The target is an exopolyphosphatase from Enterobacteriaceae, an enzyme that trims phosphate from the ends of polyphosphate chains; the sequence used here may represent a single domain. Its site is a surface of β-strands, with neighboring helices and loops, that mixes nonpolar and charged side chains.

Target sequence: MPIHDKSPRPQEFAAVDLGSNSFHMVIARVVDGAMQIIGRLKQRVHLADGLGPDNMLSEEAMTRGLNCLSLFAERLQGFSPASVCIVGTHTLRQALNATDFLKRAEKVIPYPIEIISGNEEARLIFMGVEHTQPEKRSQTGY

The starting design, a 64-residue minibinder: MKKEEERKEKQKRLKRKLKEYLLFVIYALWHADDNGDGDKRIYERVVRFASEMLKEFLKELRKE

Predicted structure:
Amino acid sequence: MPIHDKSPRPQEFAAVDLGSNSFHMVIARVVDGAMQIIGRLKQRVHLADGLGPDNMLSEEAMTRGLNCLSLFAERLQGFSPASVCIVGTHTLRQALNATDFLKRAEKVIPYPIEIISGNEEARLIFMGVEHTQPEKRSQTGY
Amino acid sequence: MKKEEERKEKQKRLKRKLKEYLLFVIYALWHADDNGDGDKRIYERVVRFASEMLKEFLKELRKE
Repeated sequence: MPIHDKSPRPQEFAAVDLGSNSFHMVIARVVDGAMQIIGRLKQRVHLADGLGPDNMLSEEAMTRGLNCLSLFAERLQGFSPASVCIVGTHTLRQALNATDFLKRAEKVIPYPIEIISGNEEARLIFMGVEHTQPEKRSQTGY
Repeated sequence: MKKEEERKEKQKRLKRKLKEYLLFVIYALWHADDNGDGDKRIYERVVRFASEMLKEFLKELRKE
């Protein structure tokens, strides 16, 4: 008898990027190692527009972000913390009051938010761009 | 005694790799959408690449 309940769910995983212009969420199902994208949500939150010259996020920008996270949280009902990854990027790295936003976010979406480094963000962006470029002919192409 | 520590380490590594692959998918699909290049071939390539990376990682994880 298992001591803890492991629901026989399909392996579903979610990643969320809290970007400067948009928040993105992708939900994927993994079956036998094959990944299928089963949901995508994108909201133009414009978080960076709320970053003042004092590097403080405005209340209005925080509200836009929290409202978006609330929509994401509804879609993520039933996901375990091990299946959800949320990262914050450039604007949240810059904001001096980012911790205020993160504390409020914990009440809205029950998953940890990691703020990733600029180097890691750049690496992920470069990989994505490289794999979506239209194919160019080989230099020797015929 | 050490079994629980090994499980936690395995879980952390799996979570990290899943994070990387899903974020890669987000950025790849975002780039395709921004360029008006949402055709099915680019979507299929991104998903196939991420799936192949995940399969390889899962094979390595099972060996441990």

All complexes described here are models, and every binding outcome is a prediction drawn from them, not a measurement. Each mutant is compared with the reference, the best design up to that point. The first reference is the starting design, which has no well-defined placement on the target.

The first mutant is Leu18Ile/Tyr27Phe, both in the binder's first helix, where neither original residue has contacts that can be assigned. The pair is a large predicted gain for binding and becomes the reference. The binder now docks, with Ile18 on the target's Phe13 and Val30, and Phe27 against its Asp17, Glu121, Leu124 and Ile125. Removing the tyrosine hydroxyl may make the ring easier to bury, though the two substitutions cannot be credited separately.

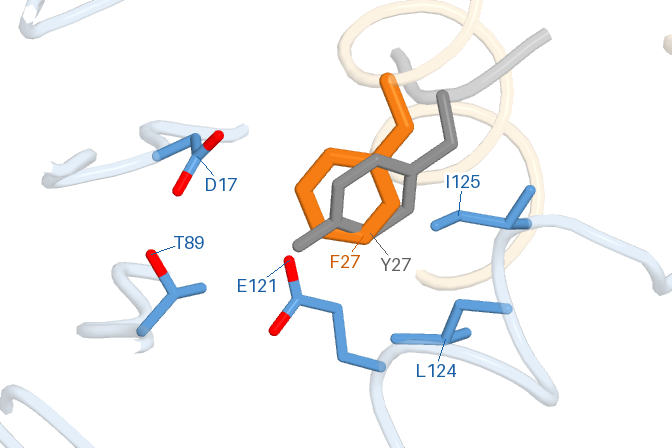
Tyr27Phe, with the old side chain in gray, the new one in orange, and target residues including Asp17, Leu124 and Ile125 in blue. Here and below, any dashes link polar atoms that lie close in one sampled model; the text goes by what most predictions agree on, which may be fewer bonds.

Leu23Phe alters a first-helix leucine that rests on the target's Ala15, Cys85, Val87 and Leu124. Once it is in the sequence, affinity is expected to be lower. The ring keeps these partners and adds Val16 and Asp17, but the binder's Glu20, Tyr21 and Ile26 each lose a contact. The extra bulk probably pushes the neighbors out of place.

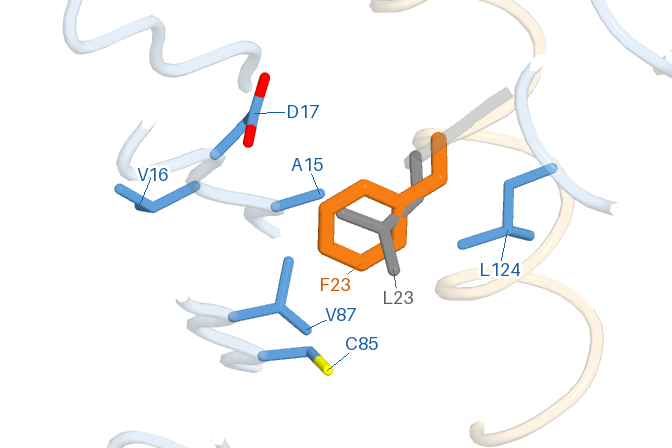
Leu23Phe with target residues Ala15, Cys85, Val87 and Leu124.

Ile18Met/Glu20Gln replaces the isoleucine on the target's Phe13 and Val30, along with a glutamate that forms a salt bridge to its Arg123 and lies near Glu120, Leu124 and Met127. The change seems to hurt predicted binding badly. The binder no longer docks reliably, which could reflect the more flexible methionine, the missing charge pair, or both.

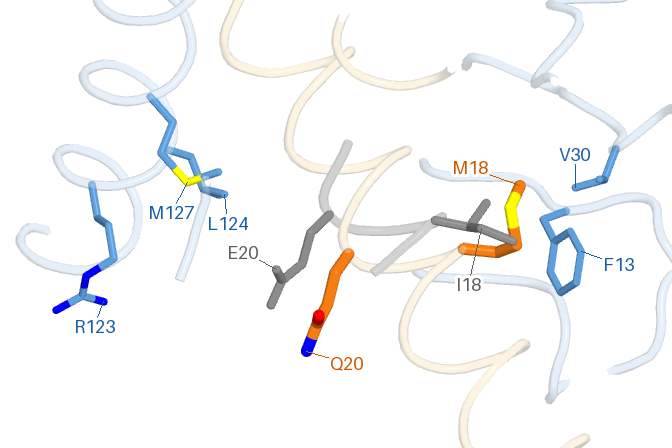
Ile18Met/Glu20Gln with target residues Phe13, Val30, Arg123 and Met127.

Ile26Val shortens a first-helix side chain lying across the target's strand residues Ala15, Val16, Asp17, His24 and Val26. In comparison to the reference, this mutant shows essentially no change in computed affinity and is set aside. Valine gives up Ala15 and Val16, while the binder's Phe27 gains the target's Val87 and Thr89, perhaps in compensation.

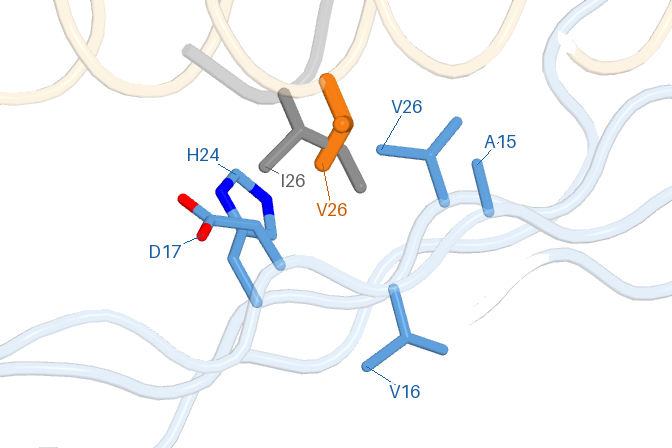
Ile26Val with target residues Ala15, Asp17, His24 and Val26.

Asp34Glu lengthens a first-helix acid that only grazes the target's Lys42. If it were made, predicted binding would be much the same. Glutamate is just as marginal a partner for the lysine, so the added reach appears to buy nothing.

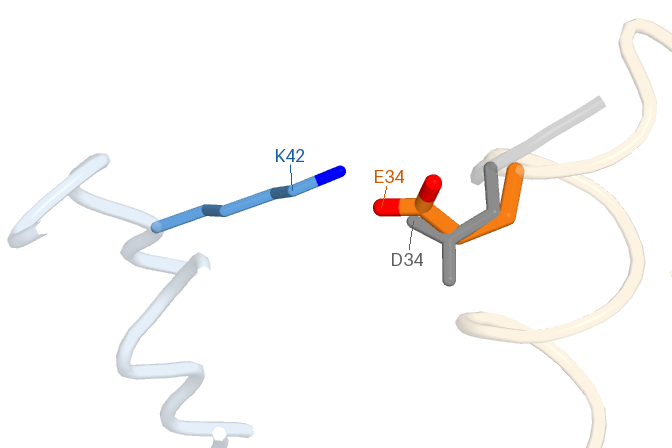
Asp34Glu beside the target's Lys42, with the old binder superimposed on the new pose.

Leu54Arg moves to the second helix, where the leucine leans on Gly33 in a target loop. Think of it as a severe downgrade to modeled binding. No dependable docking remains. One contact hardly accounts for so much, but leucine may shield the loop backbone or support the binder's own fold in a way that a charged group cannot.

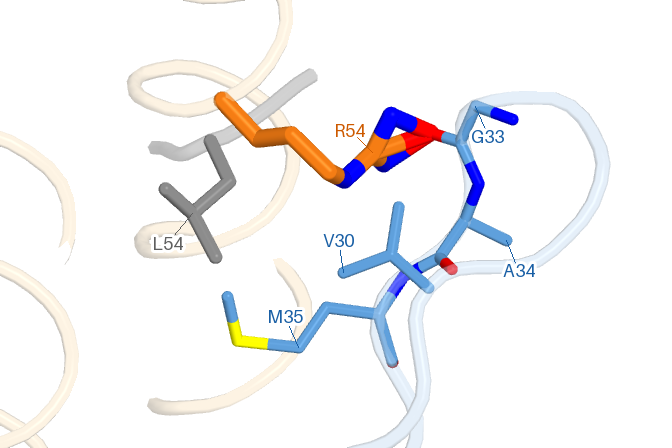
Leu54Arg with target residues Val30, Gly33, Ala34 and Met35.

Ile26Leu/Ser51Asn changes the isoleucine on the target's strands and a second-helix serine that hydrogen-bonds to the backbone of its Met35. The pair is predicted to be binding-neutral and is not kept. Leucine retains the same partners, and asparagine preserves the hydrogen bond while touching the target's Ala34 and Met35. Each apparently does its predecessor's job.

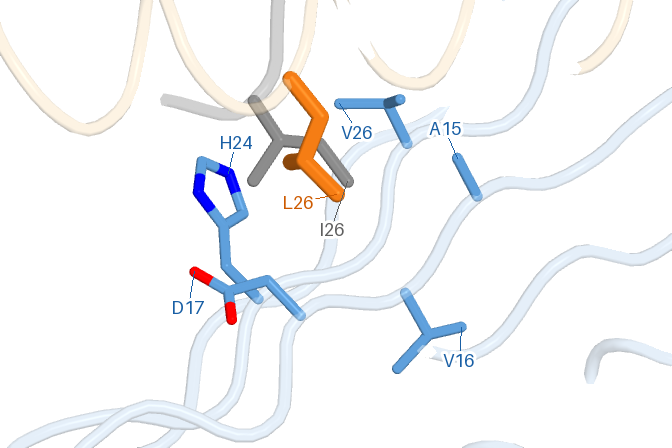
Ile26Leu with target residues Ala15, Asp17, His24 and Val26.

Phe24Asn/Lys55Val removes a first-helix ring from the target's Met127 and a second-helix lysine from its Gly33 and Ala34. With both in the sequence, computed affinity is lower. Asparagine still touches Met127 and adds a hydrogen bond to the backbone of the target's Leu124, while valine reaches only Gly33. The binder's Val47 and Phe49 also lose contacts. The new bond probably fails to repay the lost packing, though either substitution could be responsible.

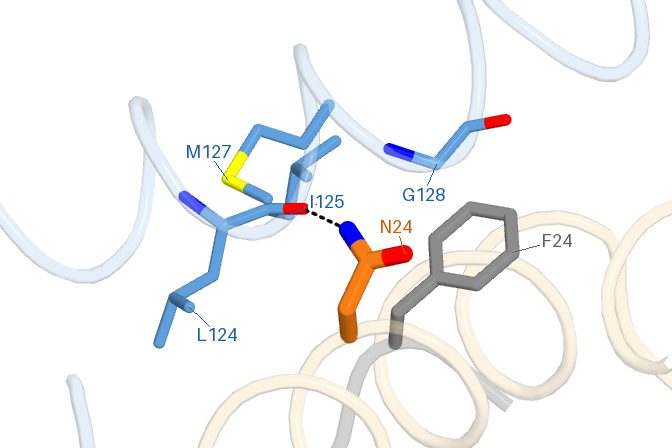
Phe24Asn with target residues Leu124, Met127 and Gly128.

Ser51Gln/Lys55Arg acts on the serine bonded to the target's Met35 and the lysine over its Gly33 and Ala34. The change seems to do little to predicted binding, and the reference stands. Arginine merely brushes Gly33, but glutamine maintains the backbone hydrogen bond, which may be the more important interaction.

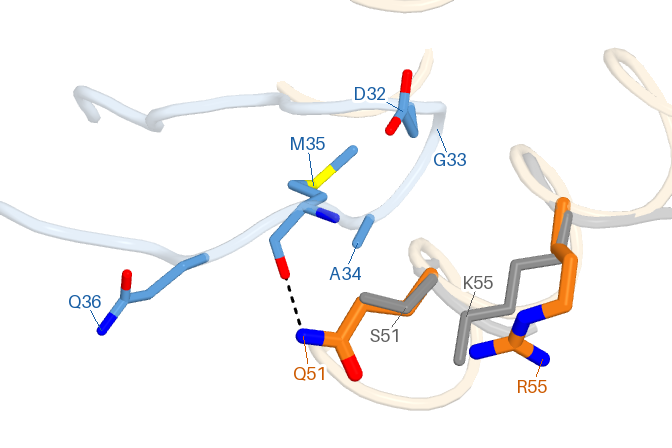
Ser51Gln/Lys55Arg with target residues Gly33, Ala34 and Met35.

Leu23Pro/Leu54His replaces the leucine on the target's Ala15, Cys85, Val87 and Leu124, and the one on its Gly33. Against the reference, this mutant shows a steep loss of computed affinity. It finds no settled position. Proline is likely to disrupt the first helix, and histidine brings polarity to a position that has already rejected arginine, so either might suffice.

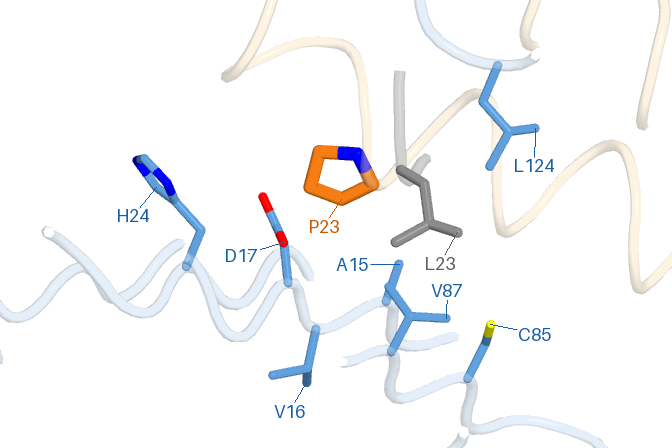
Leu23Pro with target residues Ala15, Cys85, Val87 and Leu124.

Ile26Leu/Phe49Glu pairs the exchange over the target's strands with the replacement of a second-helix ring that touches its Gly128. If both were made, binding would be expected to improve, and this mutant becomes the reference. Leu26 keeps the isoleucine's contacts, and Glu49 meets the target's Thr132. Since Leu26 brought no gain alongside Ser51Asn, the glutamate is the likelier cause, perhaps because this edge of the site suits a polar group.

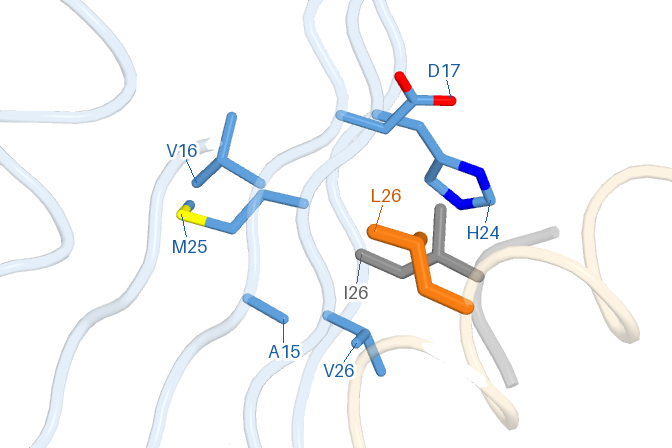
Ile26Leu with target residues Ala15, His24, Met25 and Val26.

Ser51Gly/Leu54Glu alters the serine bonded to the target's Met35 and the leucine on its Gly33. Think of the pair as a major downgrade to predicted binding. A defined complex no longer forms in the model. Glycine cannot make the side-chain hydrogen bond and tends to weaken helices, while glutamate again puts a charge at position 54; their effects are not separable.

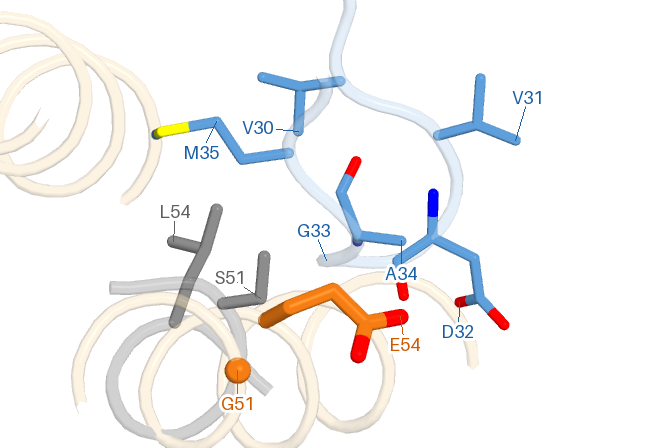
Ser51Gly/Leu54Glu near target residues Asp32, Gly33 and Met35, with the mutant superimposed on the reference pose.

Leu26Ile restores the original residue over the target's Ala15, Val16, Asp17, His24 and Val26. It is binding-neutral in the model, and leucine stays. The contacts are unchanged, so the two isomers appear interchangeable here. This points to Phe49Glu as the source of the earlier gain.

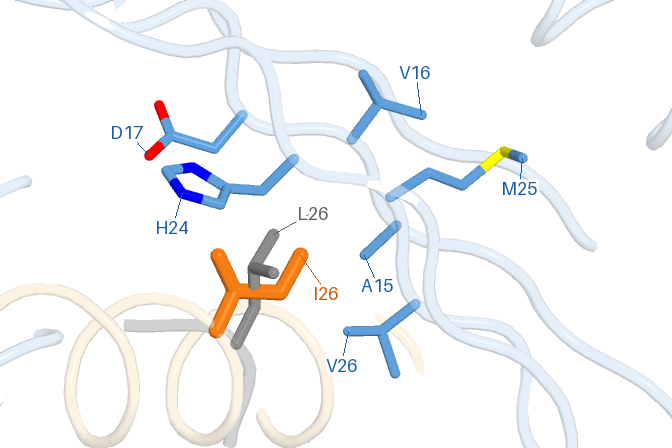
Leu26Ile with target residues Ala15, Asp17, His24 and Val26.

Lys15Glu/Leu29Ala changes two first-helix residues, the lysine against the target's Phe13 and the leucine against its Arg40. Once these are in the sequence, predicted affinity is about the same, and they are not retained. Glutamate still lies on Phe13, suggesting that this contact depends little on charge. Alanine has no persistent partner, so the leucine was probably contributing little.

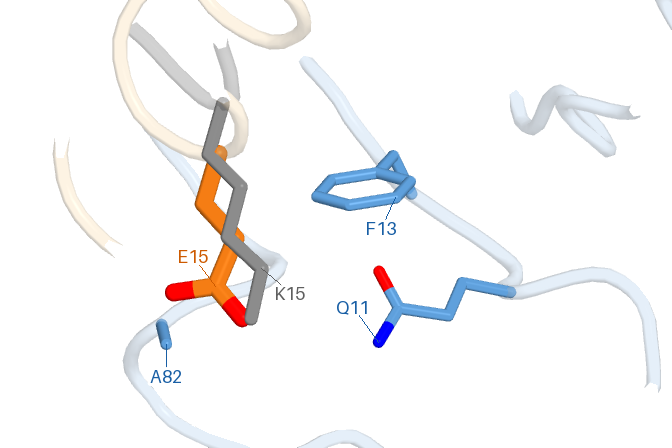
Lys15Glu with target residues Gln11, Phe13 and Ala82.

Lys15Ile/Leu54Glu involves the same lysine on the target's Phe13 and the leucine on its Gly33. The change seems to do great harm to modeled binding. Reliable docking is lost, as in every mutant that replaces Leu54. Glutamate is therefore the main suspect, although Ile15 has not been tested alone.

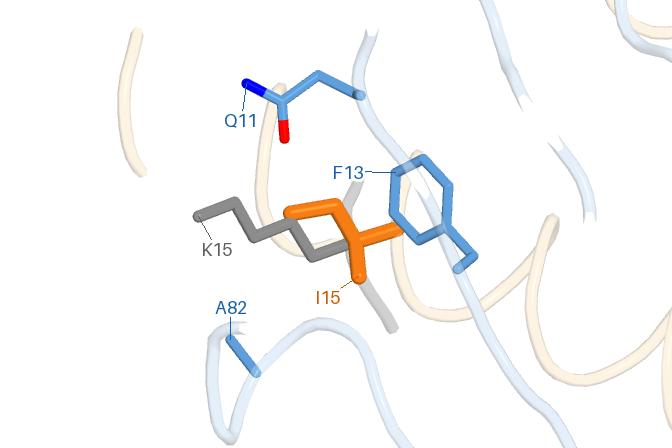
Lys15Ile with target residues Gln11, Phe13 and Ala82.

Ser51Tyr puts an aromatic ring in place of the serine bonded to the backbone of the target's Met35. Relative to the reference, the mutant shows a large loss of predicted affinity. The hydrogen bond disappears, tyrosine settles on the target's Gly33 and Ala34, and the binder's Lys55 and Leu58 lose their hold on that stretch. Asparagine and glutamine both kept the bond; the ring is probably too bulky to do so and crowds the second helix away.

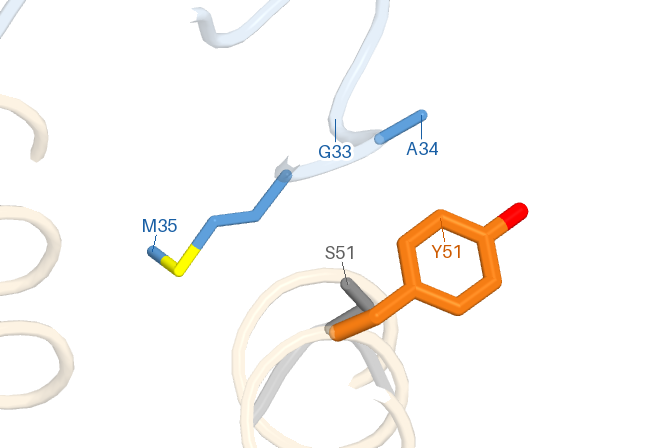
Ser51Tyr with target residues Gly33, Ala34 and Met35.

Ile18Gln/Lys19Gly replaces the isoleucine on the target's Phe13 and Val30, and a lysine that runs along its residues 82 to 85 and hydrogen-bonds to the Ala82 backbone. If these were made, computed binding would be seriously compromised. Glutamine retains only Phe13, and glycine makes no lasting contact. Two adjacent anchors are thus weakened, and glycine may also loosen the helix.

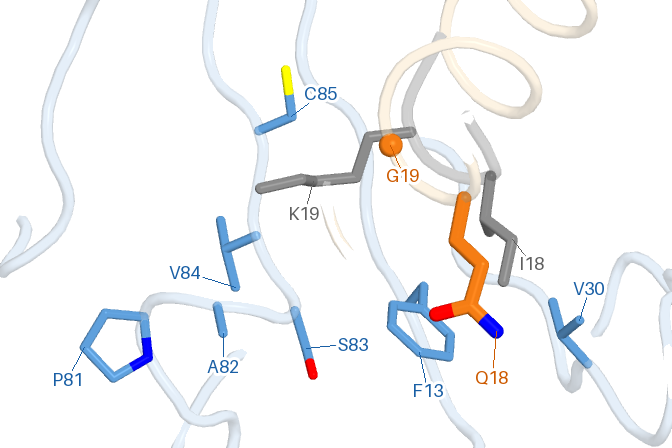
Ile18Gln/Lys19Gly with target residues Phe13, Val30, Ala82 and Cys85.

Leu26Ile/Phe27Val changes the leucine on the target's strands and the ring against its Asp17, Leu124 and Ile125. Think of it as a sharp downgrade to predicted binding. Ile26 keeps its partners, while Val27 holds Leu124 and Ile125 but falls short of Asp17. Because Leu26Ile alone is neutral, the loss most likely comes from valine, which appears too small to span the gap between target strand and helix.

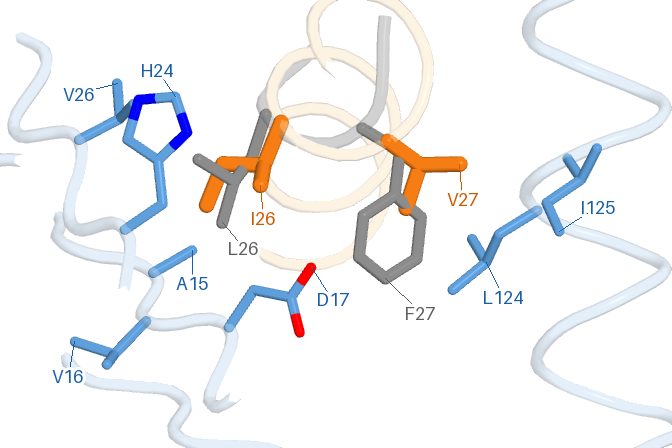
Leu26Ile/Phe27Val with target residues Asp17, Val26, Leu124 and Ile125.

Leu29Phe enlarges the first-helix residue that rests on the target's Arg40. It is a predicted gain for binding and is adopted. The ring keeps Arg40 and reaches the target's Ile37, while the binder's Phe24, His31 and Ile42 gain contacts with its His131, Val129 and Thr132, respectively, and a few others lapse. Alanine was tolerated here, so phenylalanine probably covers surface that neither smaller residue can exploit.

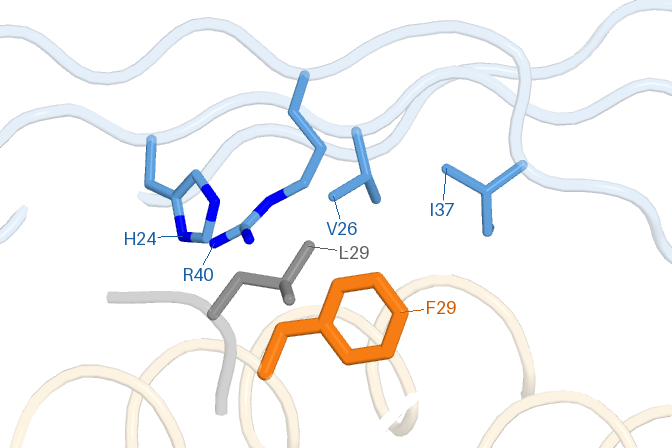
Leu29Phe with target residues His24, Val26, Ile37 and Arg40.

This mutant is the best design overall. It carries Leu18Ile/Ile26Leu/Tyr27Phe/Leu29Phe/Phe49Glu, has a confidently modeled interface, and is predicted to bind far better than the starting design.

Final sequence: MKKEEERKEKQKRLKRKIKEYLLFVLFAFWHADDNGDGDKRIYERVVREASEMLKEFLKELRKE

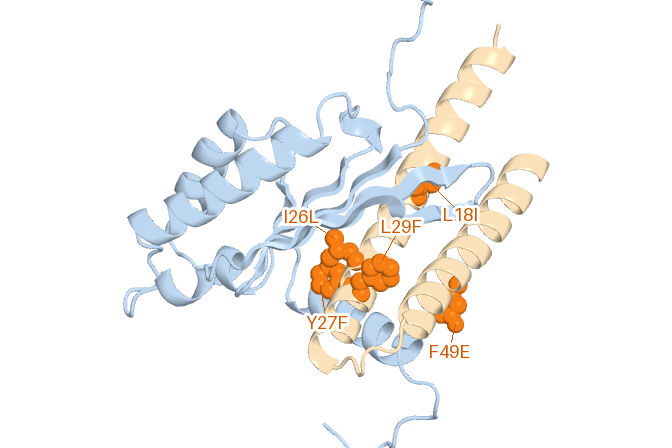
The whole final complex, with the target in pale blue, the binder in pale orange, and side chains that differ from the start as orange spheres.

On this target, the predictions favor a first helix with a well-fitted nonpolar face. The binder's Ile18 covers the target's Phe13 and Val30, Leu22 lies across the strands, and Leu23 meets Val87 and Leu124, where a ring does worse. Binder position 26 accepts leucine, isoleucine or valine. Phenylalanine is favored at 27, between the target's Asp17 and Ile125, and at 29, over its Ile37 and Arg40. The binder's Lys19 and Phe24 are worth keeping, although each was changed only in a pair.

On the second helix, the predictions favor a polar side chain at 51 that can hydrogen-bond to the backbone of the target's Met35, leucine at 54 against its Gly33, and glutamate over phenylalanine at 49 near its His131. Salt bridges from the binder's Asp33 to the target's Arg40 and Lys42, and from its Arg62 to the target's Asp32, complete the modeled interface, though their value is untested. The changes to avoid are a charged or polar residue at binder position 54, a bulky ring at 23 or 51, a small side chain at 27, and probably proline or glycine at the helical contact positions.